# Designing a minibinder for NrdH-redoxin

The target is NrdH-redoxin from the TACK group.

Target sequence: MERIKRKLRVYTTPKCIRCRQLKRWLKIKGFEFEELDLSNTEVQADLVMKDVYSTSSPILEVGKRFIMANEIFEGERLNEKVLQEALEASSR

Starting binder sequence: NRARPDFMFSSKFTRAFRRFIRENAGRIRRLRREFRGSSDPTARRRVKRKLQRMIREFIRLMAATGLDDAERFAGLRFVVD

In silico complex, binder last:
Amino acid sequence: MERIKRKLRVYTTPKCIRCRQLKRWLKIKGFEFEELDLSNTEVQADLVMKDVYSTSSPILEVGKRFIMANEIFEGERLNEKVLQEALEASSR
Amino acid sequence: NRARPDFMFSSKFTRAFRRFIRENAGRIRRLRREFRGSSDPTARRRVKRKLQRMIREFIRLMAATGLDDAERFAGLRFVVD
Repeated sequence: MERIKRKLRVYTTPKCIRCRQLKRWLKIKGFEFEELDLSNTEVQADLVMKDVYSTSSPILEVGKRFIMANEIFEGERLNEKVLQEALEASSR
Repeated sequence: NRARPDFMFSSKFTRAFRRFIRENAGRIRRLRREFRGSSDPTARRRVKRKLQRMIREFIRLMAATGLDDAERFAGLRFVVD
């Protein structure tokens, strides 16, 4: 629970199969995360302020790094190497 | 498979959003600088609200022009014609 001091954020859209896959994987690995709706204009404004311009979900925010859907997935499969590297880099 | 970026954000909407960002890049950069350069929470919220209003107007215009996603306005087709 407190293993990662920085909050993980998962940006999702309604009825998103890929988002459910990522969330399940994170939960199985024991990570807690905040879920934010990418279709919400306040969320989009926050992302634009962080120089992130995406209309594809999911997006994973780990520390100051944003991992986009095309990085999170290789085809239809989670890119576990990318995810593990990003999460390990942000954890102590 | 082409529509796999998951719902309501079709390729057409995505292209329009990217164009909106490009066309407003200077304003967005200025707002971002104001946001990052301020420690006053009220001023930061005001700047963010300005950007949010820009995005809302873009979305409203896309909806009014018959944005042809999974949520098409069938009753609004006559507006385009």

Every structure and outcome here is a computed prediction, not a measurement.

## Design 1: Thr14→Glu

Thr14, in the binder's first helix, hydrogen-bonds to the target's Thr55. Would you expect Thr14→Glu to help the binder engage the target?

Result: Yes, it is predicted to help. Glu14 hydrogen-bonds to the target's Ser54 and Ser56, including the Ser56 backbone. Its longer reach and carboxylate probably suit this hydroxyl-rich loop. This becomes the working design.

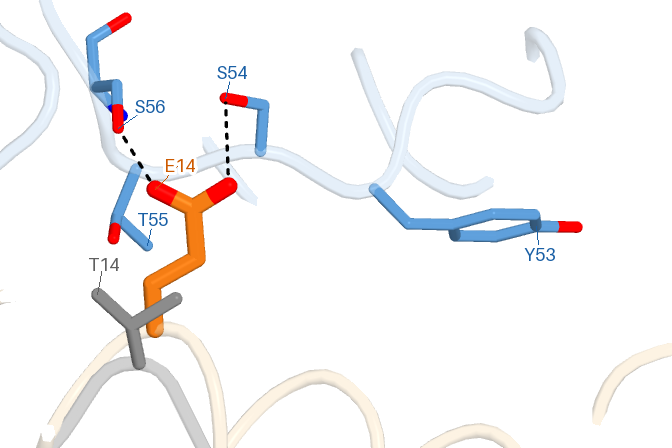
Thr14→Glu beside target residues Tyr53 to Ser56, with the old side chain gray, the new one orange and the target blue. Throughout, dashed lines are the polar contacts of just the one model drawn; the text goes by what most predictions agree on, which may be fewer bonds.

## Design 2: Glu14→Lys + Lys48→Gly

The binder's Glu14 bonds to the target's serines, while Lys48, in the second helix, forms salt bridges with target Glu42 and Asp46. Do these changes weaken binding?

Result: Yes, predicted binding is far weaker, and the binder cannot be placed reliably. Lysine cannot accept hydrogen bonds as glutamate does, and glycine removes the salt bridges and may loosen the helix. Either could be responsible.

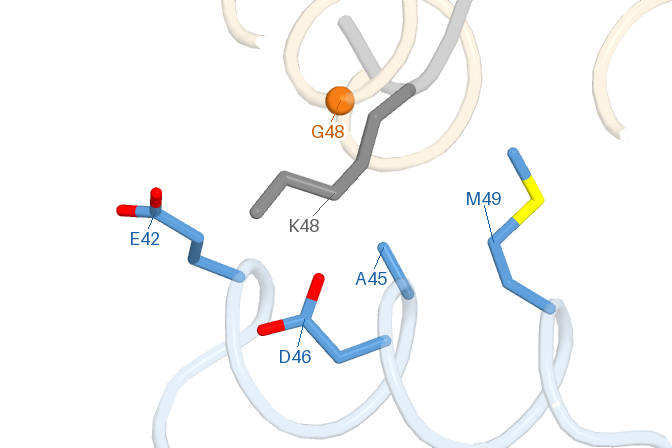
Lys48→Gly with target Glu42, Ala45, Asp46 and Met49.

## Design 3: Phe35→Met + Leu51→Asp

The binder's Phe35 (first helix) rests against target Met49, and its Leu51 (second helix) against Ala45, Val48 and Met49. Does this pair reduce affinity?

Result: Yes, predicted affinity falls sharply, with no dependable model of the complex. Burying aspartate's charge against a nonpolar patch is the likely problem, though Met35 may contribute.

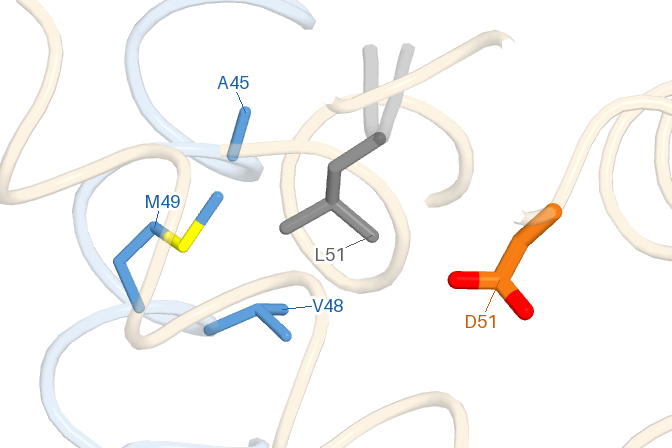
Leu51→Asp, laid onto the earlier pose, with target Ala45, Val48 and Met49.

## Design 4: Phe17→Tyr + Val47→Ala

The binder's Phe17 (first helix) lies against target Tyr53 and Thr55, while its Val47 (second helix) grazes Met49. Do these changes hurt or help?

Result: They help predicted binding. Tyr17 stays against Thr55 and now touches and hydrogen-bonds to the target's Gln44, while Ala47 still grazes Met49. The added hydroxyl is a plausible cause, though neither change is tested alone. Both enter the working design.

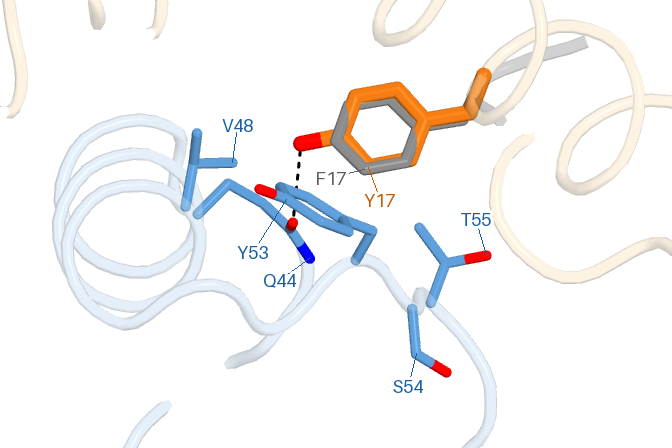
Phe17→Tyr with target Gln44, Val48, Tyr53, Ser54 and Thr55.

## Design 5: Phe13→Gln + Phe35→Tyr

In the binder's first helix, Phe13 contacts target Thr55 and Phe35 contacts Met49. Does this variant hold the target more tightly?

Result: Seemingly not; its modelled grip loosens. Tyr35 keeps the Met49 contact, but Gln13 makes no lasting one. The binder's nearby loop also shifts, taking its Phe9 away from target Thr13, Leu38 and Ser39. Losing the ring at position 13 may explain this.

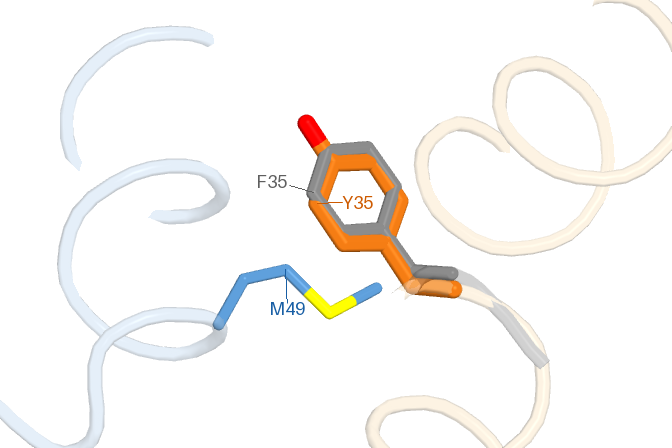
Phe35→Tyr with target Met49.

## Design 6: Phe13→His + Ala47→Phe

The binder's Phe13 leans on target Thr55, and its Ala47 only brushes Met49. Do these changes leave the target bound more firmly than the working design does?

Result: No, far less firmly in the prediction. His13 has no stable contact, Phe47 still only brushes Met49, and the binder's Phe9 loses the same partners as before. Polar replacements seem to suit position 13 poorly, although the bulk of Phe47 may add to the loss.

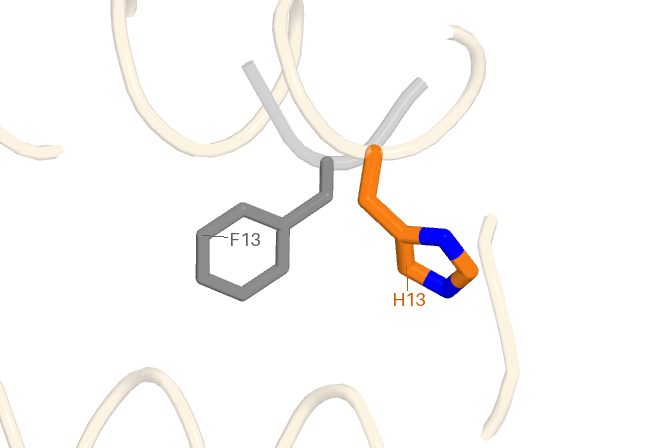
Phe13→His, with the old binder laid onto the new pose and no target residue near enough to draw.

## Design 7: Glu23→Ala + Phe35→Tyr

Glu23, in the binder's first helix, has no regular target partner, while Phe35 meets target Met49. Would you expect this pair to help?

Result: No, predicted engagement seems unaffected. Ala23 is also out of contact, and Tyr35 keeps Met49. Either ring apparently serves at position 35, which points to Gln13 as the trouble in design 5. Neither change is kept.

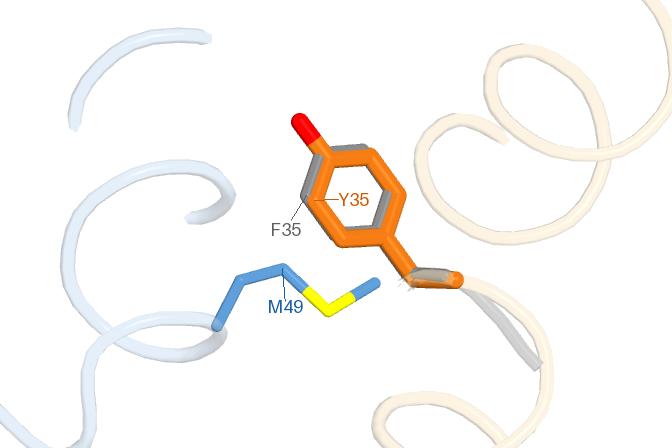
Phe35→Tyr beside target Met49.

## Design 8: Phe9→Asn + Arg36→Gln

The binder's loop residue Phe9 touches target Thr13, Pro14, Leu38, Ser39 and Thr55. Its Arg36 (first helix) bonds to the Met49 backbone and forms a salt bridge with Asp51. Do these changes weaken binding?

Result: No, predicted binding is about the same. Asn9 hydrogen-bonds to target Ser57, and Gln36 only skims Met49. The binder's Pro5 now meets target Pro14, and its Arg32 bonds to the Met49 backbone, perhaps offsetting the losses. The working design stands.

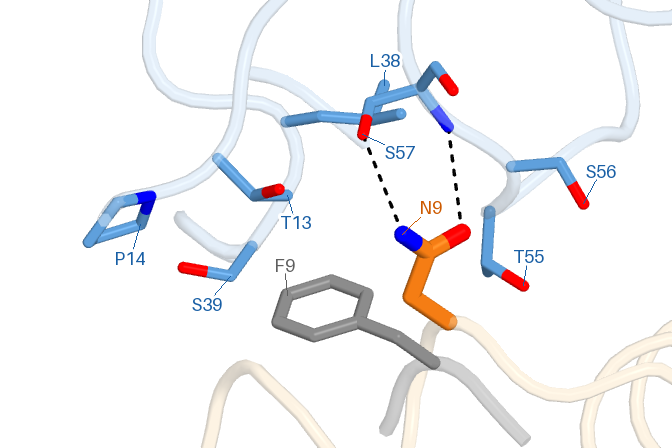
Phe9→Asn with target Thr13, Pro14, Leu38, Ser39, Thr55, Ser56 and Ser57.

## Design 9: Arg32→His + Gln52→Ala

The binder's Arg32 (first helix) forms a salt bridge with target Asp51, hydrogen-bonds to Tyr53 and the Val48 backbone, and touches Met49. Its Gln52 (second helix) hydrogen-bonds to Thr41 and touches Glu42. Does this pair reduce affinity?

Result: Yes, computed affinity drops steeply. His32, shorter and mostly uncharged, keeps Val48 and Met49 but loses Asp51 and Tyr53. Ala52 touches Thr41 and Glu42 without the hydrogen bond. These polar links probably matter, but their shares cannot be separated.

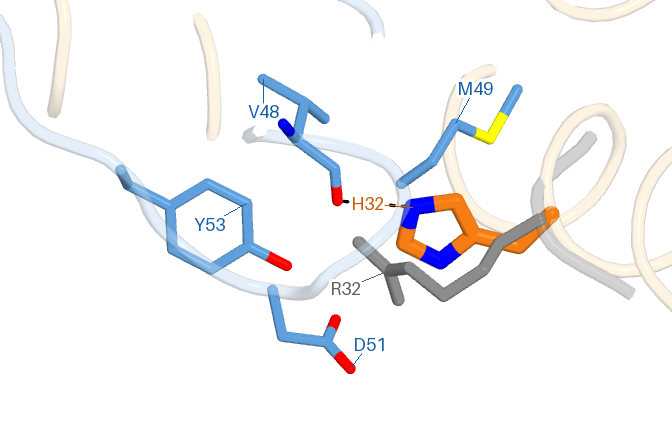
Arg32→His with target Val48, Met49, Asp51 and Tyr53.

## Design 10: Arg32→Lys

The binder's Arg32 links target Val48, Met49, Asp51 and Tyr53. Does lysine here hurt or help?

Result: Neither, according to the prediction. Lys32 loses the Val48 backbone bond but keeps the Asp51 salt bridge, the Tyr53 hydrogen bond and the Met49 contact. A long, positive side chain appears sufficient. The working design retains arginine.

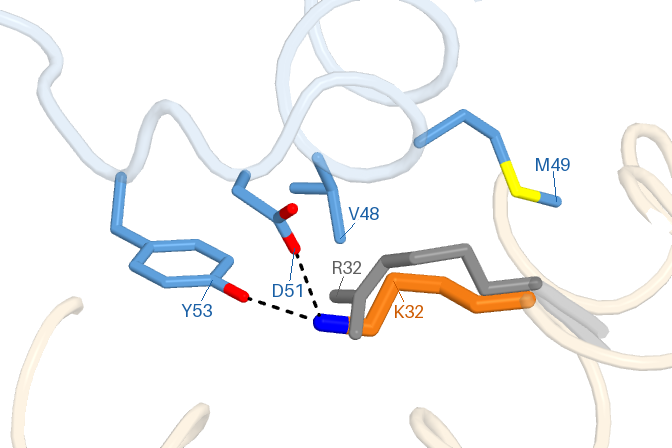
Arg32→Lys with target Val48, Met49, Asp51 and Tyr53.

## Design 11: Ala43→Val

Ala43, in the binder's second helix, makes no consistent target contact. Does the Ala43→Val variant hold on more tightly?

Result: Seemingly not; its predicted grip stays similar. Val43 does not engage the target either, so the extra bulk probably has nothing to fill. Alanine stays.

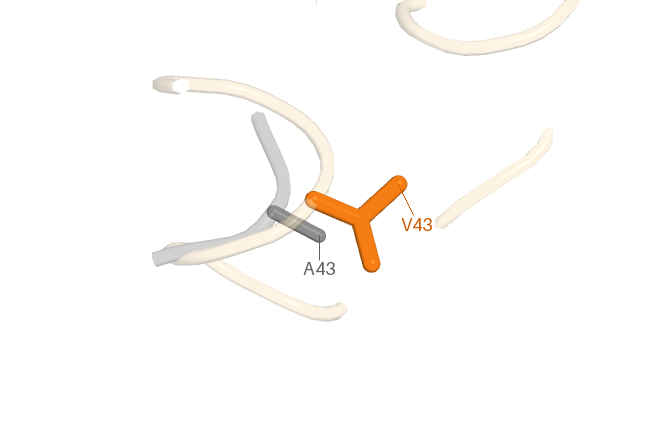
Ala43→Val, with no target residue near enough to draw.

## Design 12: Phe35→Tyr + Ile59→Tyr

The binder's Phe35 sits against target Met49, while its Ile59 (second helix) just reaches Thr41. Do two tyrosines leave the target bound more firmly?

Result: Yes, more firmly in the model. Tyr59 lies against target Ser39 and Thr41 and hydrogen-bonds to Gln44 and the Leu38 backbone. The binder's Glu14 also gains bonds to Thr55. Tyr35 keeps Met49 and looked neutral in design 7, so Tyr59 is the likelier cause, though it is not tested alone. Both join the working design.

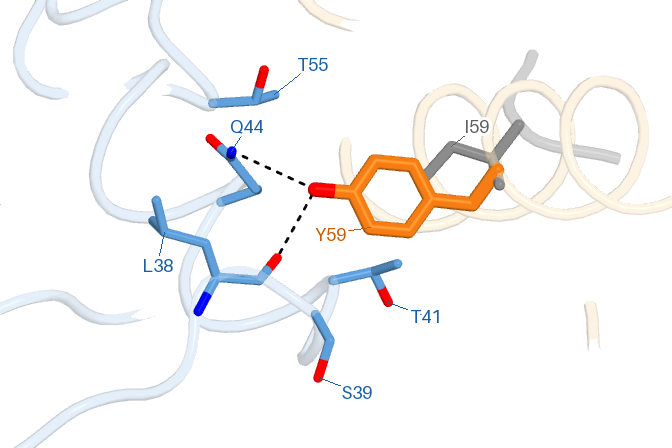
Ile59→Tyr with target Leu38, Ser39, Thr41, Gln44 and Thr55.

## Design 13: Asp68→Glu

Asp68 sits in a binder loop with no persistent target contact. Would you expect Asp68→Glu to help?

Result: No, modelled engagement seems unaffected. Glu68 keeps the charge and likewise finds no partner. Contacts shift elsewhere, notably at the binder's Phe9, with no evident net effect. The change is set aside.

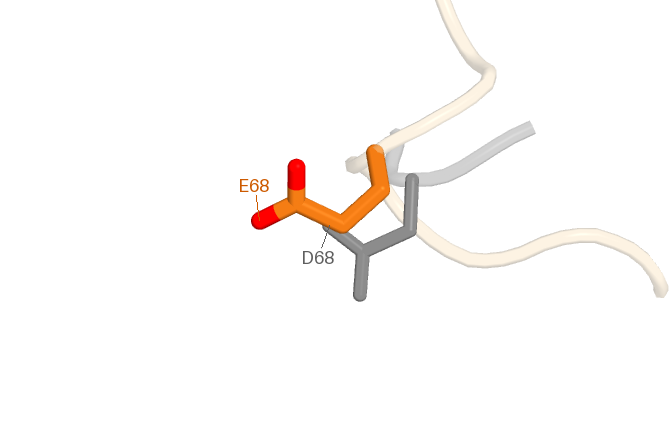
Asp68→Glu, with no target residue within drawing range.

## Design 14: Glu14→Val + Leu51→Asn

The binder's Glu14 hydrogen-bonds to target Ser54, Thr55 and Ser56, and its Leu51 covers Ala45, Val48 and Met49. Do these changes weaken binding?

Result: Yes, expected binding is much weaker, and no trustworthy complex emerges. Valine's side chain cannot hydrogen-bond, and asparagine puts a polar group on a greasy surface. Either mismatch could suffice, echoing designs 2 and 3.

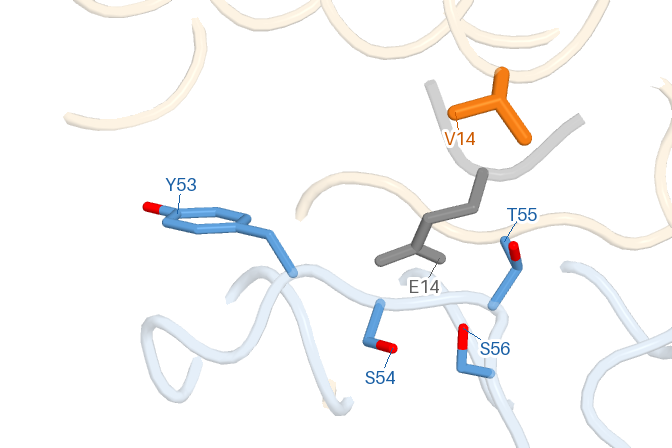
Glu14→Val, laid onto the earlier pose, with target Tyr53 to Ser56.

## Design 15: Arg18→Trp

Arg18, in the binder's first helix, hydrogen-bonds to the backbone of target Tyr53. Does Arg18→Trp reduce affinity?

Result: Yes, predicted affinity decreases. Trp18 rests against Tyr53 without that bond, and the binder's Glu14 loses its hold on Ser54. The bulky ring may disturb the polar network along this target loop. Arginine stays.

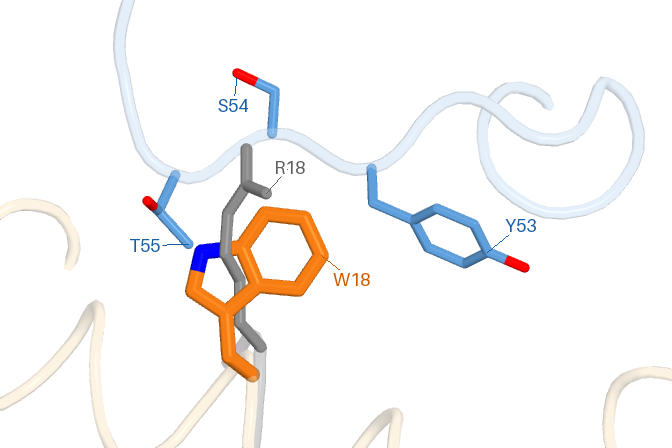
Arg18→Trp with target Tyr53, Ser54 and Thr55.

## Design 16: Arg4→Leu

Arg4, in the binder's opening loop, has no settled target contact in the working design. Does Arg4→Leu hurt or help?

Result: Neither; predicted binding holds steady. Leu4 merely grazes target Ser39, probably too lightly to matter, and is not kept.

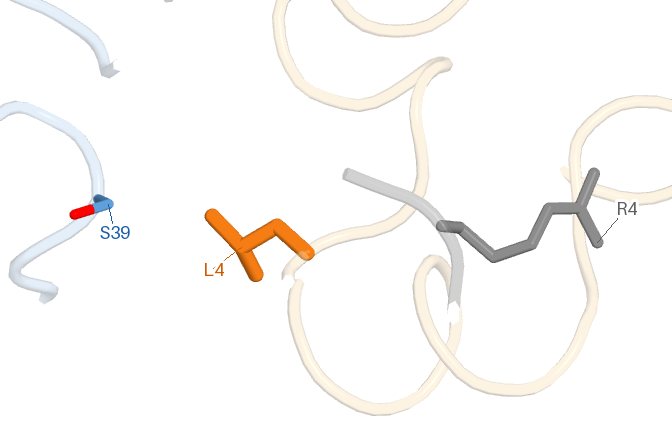
Arg4→Leu, with the old binder laid onto the new pose, beside target Ser39.

## The overall best design

Design 12 is the best, carrying Thr14→Glu + Phe17→Tyr + Phe35→Tyr + Val47→Ala + Ile59→Tyr. Its interface is modelled with confidence, and its predicted binding is far better than the starting binder's.

Final sequence: NRARPDFMFSSKFERAYRRFIRENAGRIRRLRREYRGSSDPTARRRAKRKLQRMIREFYRLMAATGLDDAERFAGLRFVVD

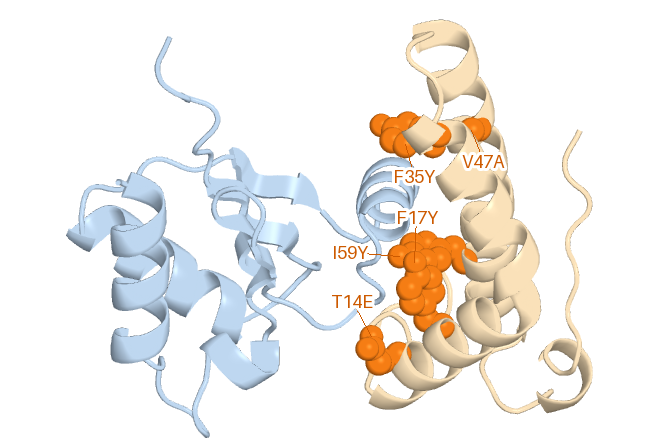
The final complex, with the target pale blue, the binder pale orange and the changed side chains as orange spheres.

## What this target wants

Along the target's Tyr53 to Ser56 loop, the predictions favor glutamate at binder position 14 to accept hydrogen bonds, arginine at 18 to donate one, and phenylalanine at 13 against Thr55. Tyrosines at binder positions 17 and 59 combine ring contact with hydrogen bonds to target Gln44.

On the target's helix, they favor nonpolar cover for Ala45, Val48 and Met49, supplied by the binder's Leu51 and either phenylalanine or tyrosine at 35. Around that patch, the favored designs keep arginine or lysine at binder position 32 for target Asp51, lysine at 48 for Glu42 and Asp46, and glutamine at 52 for Thr41.

The predictions disfavor tryptophan at binder position 18. On evidence from paired changes, they also argue against polar residues at 13 or 51, lysine or valine at 14, and stripping the polar links at 32, 48 and 52. The changes tried at binder positions 4, 23, 43 and 68, which have little or no target contact, make no clear predicted difference.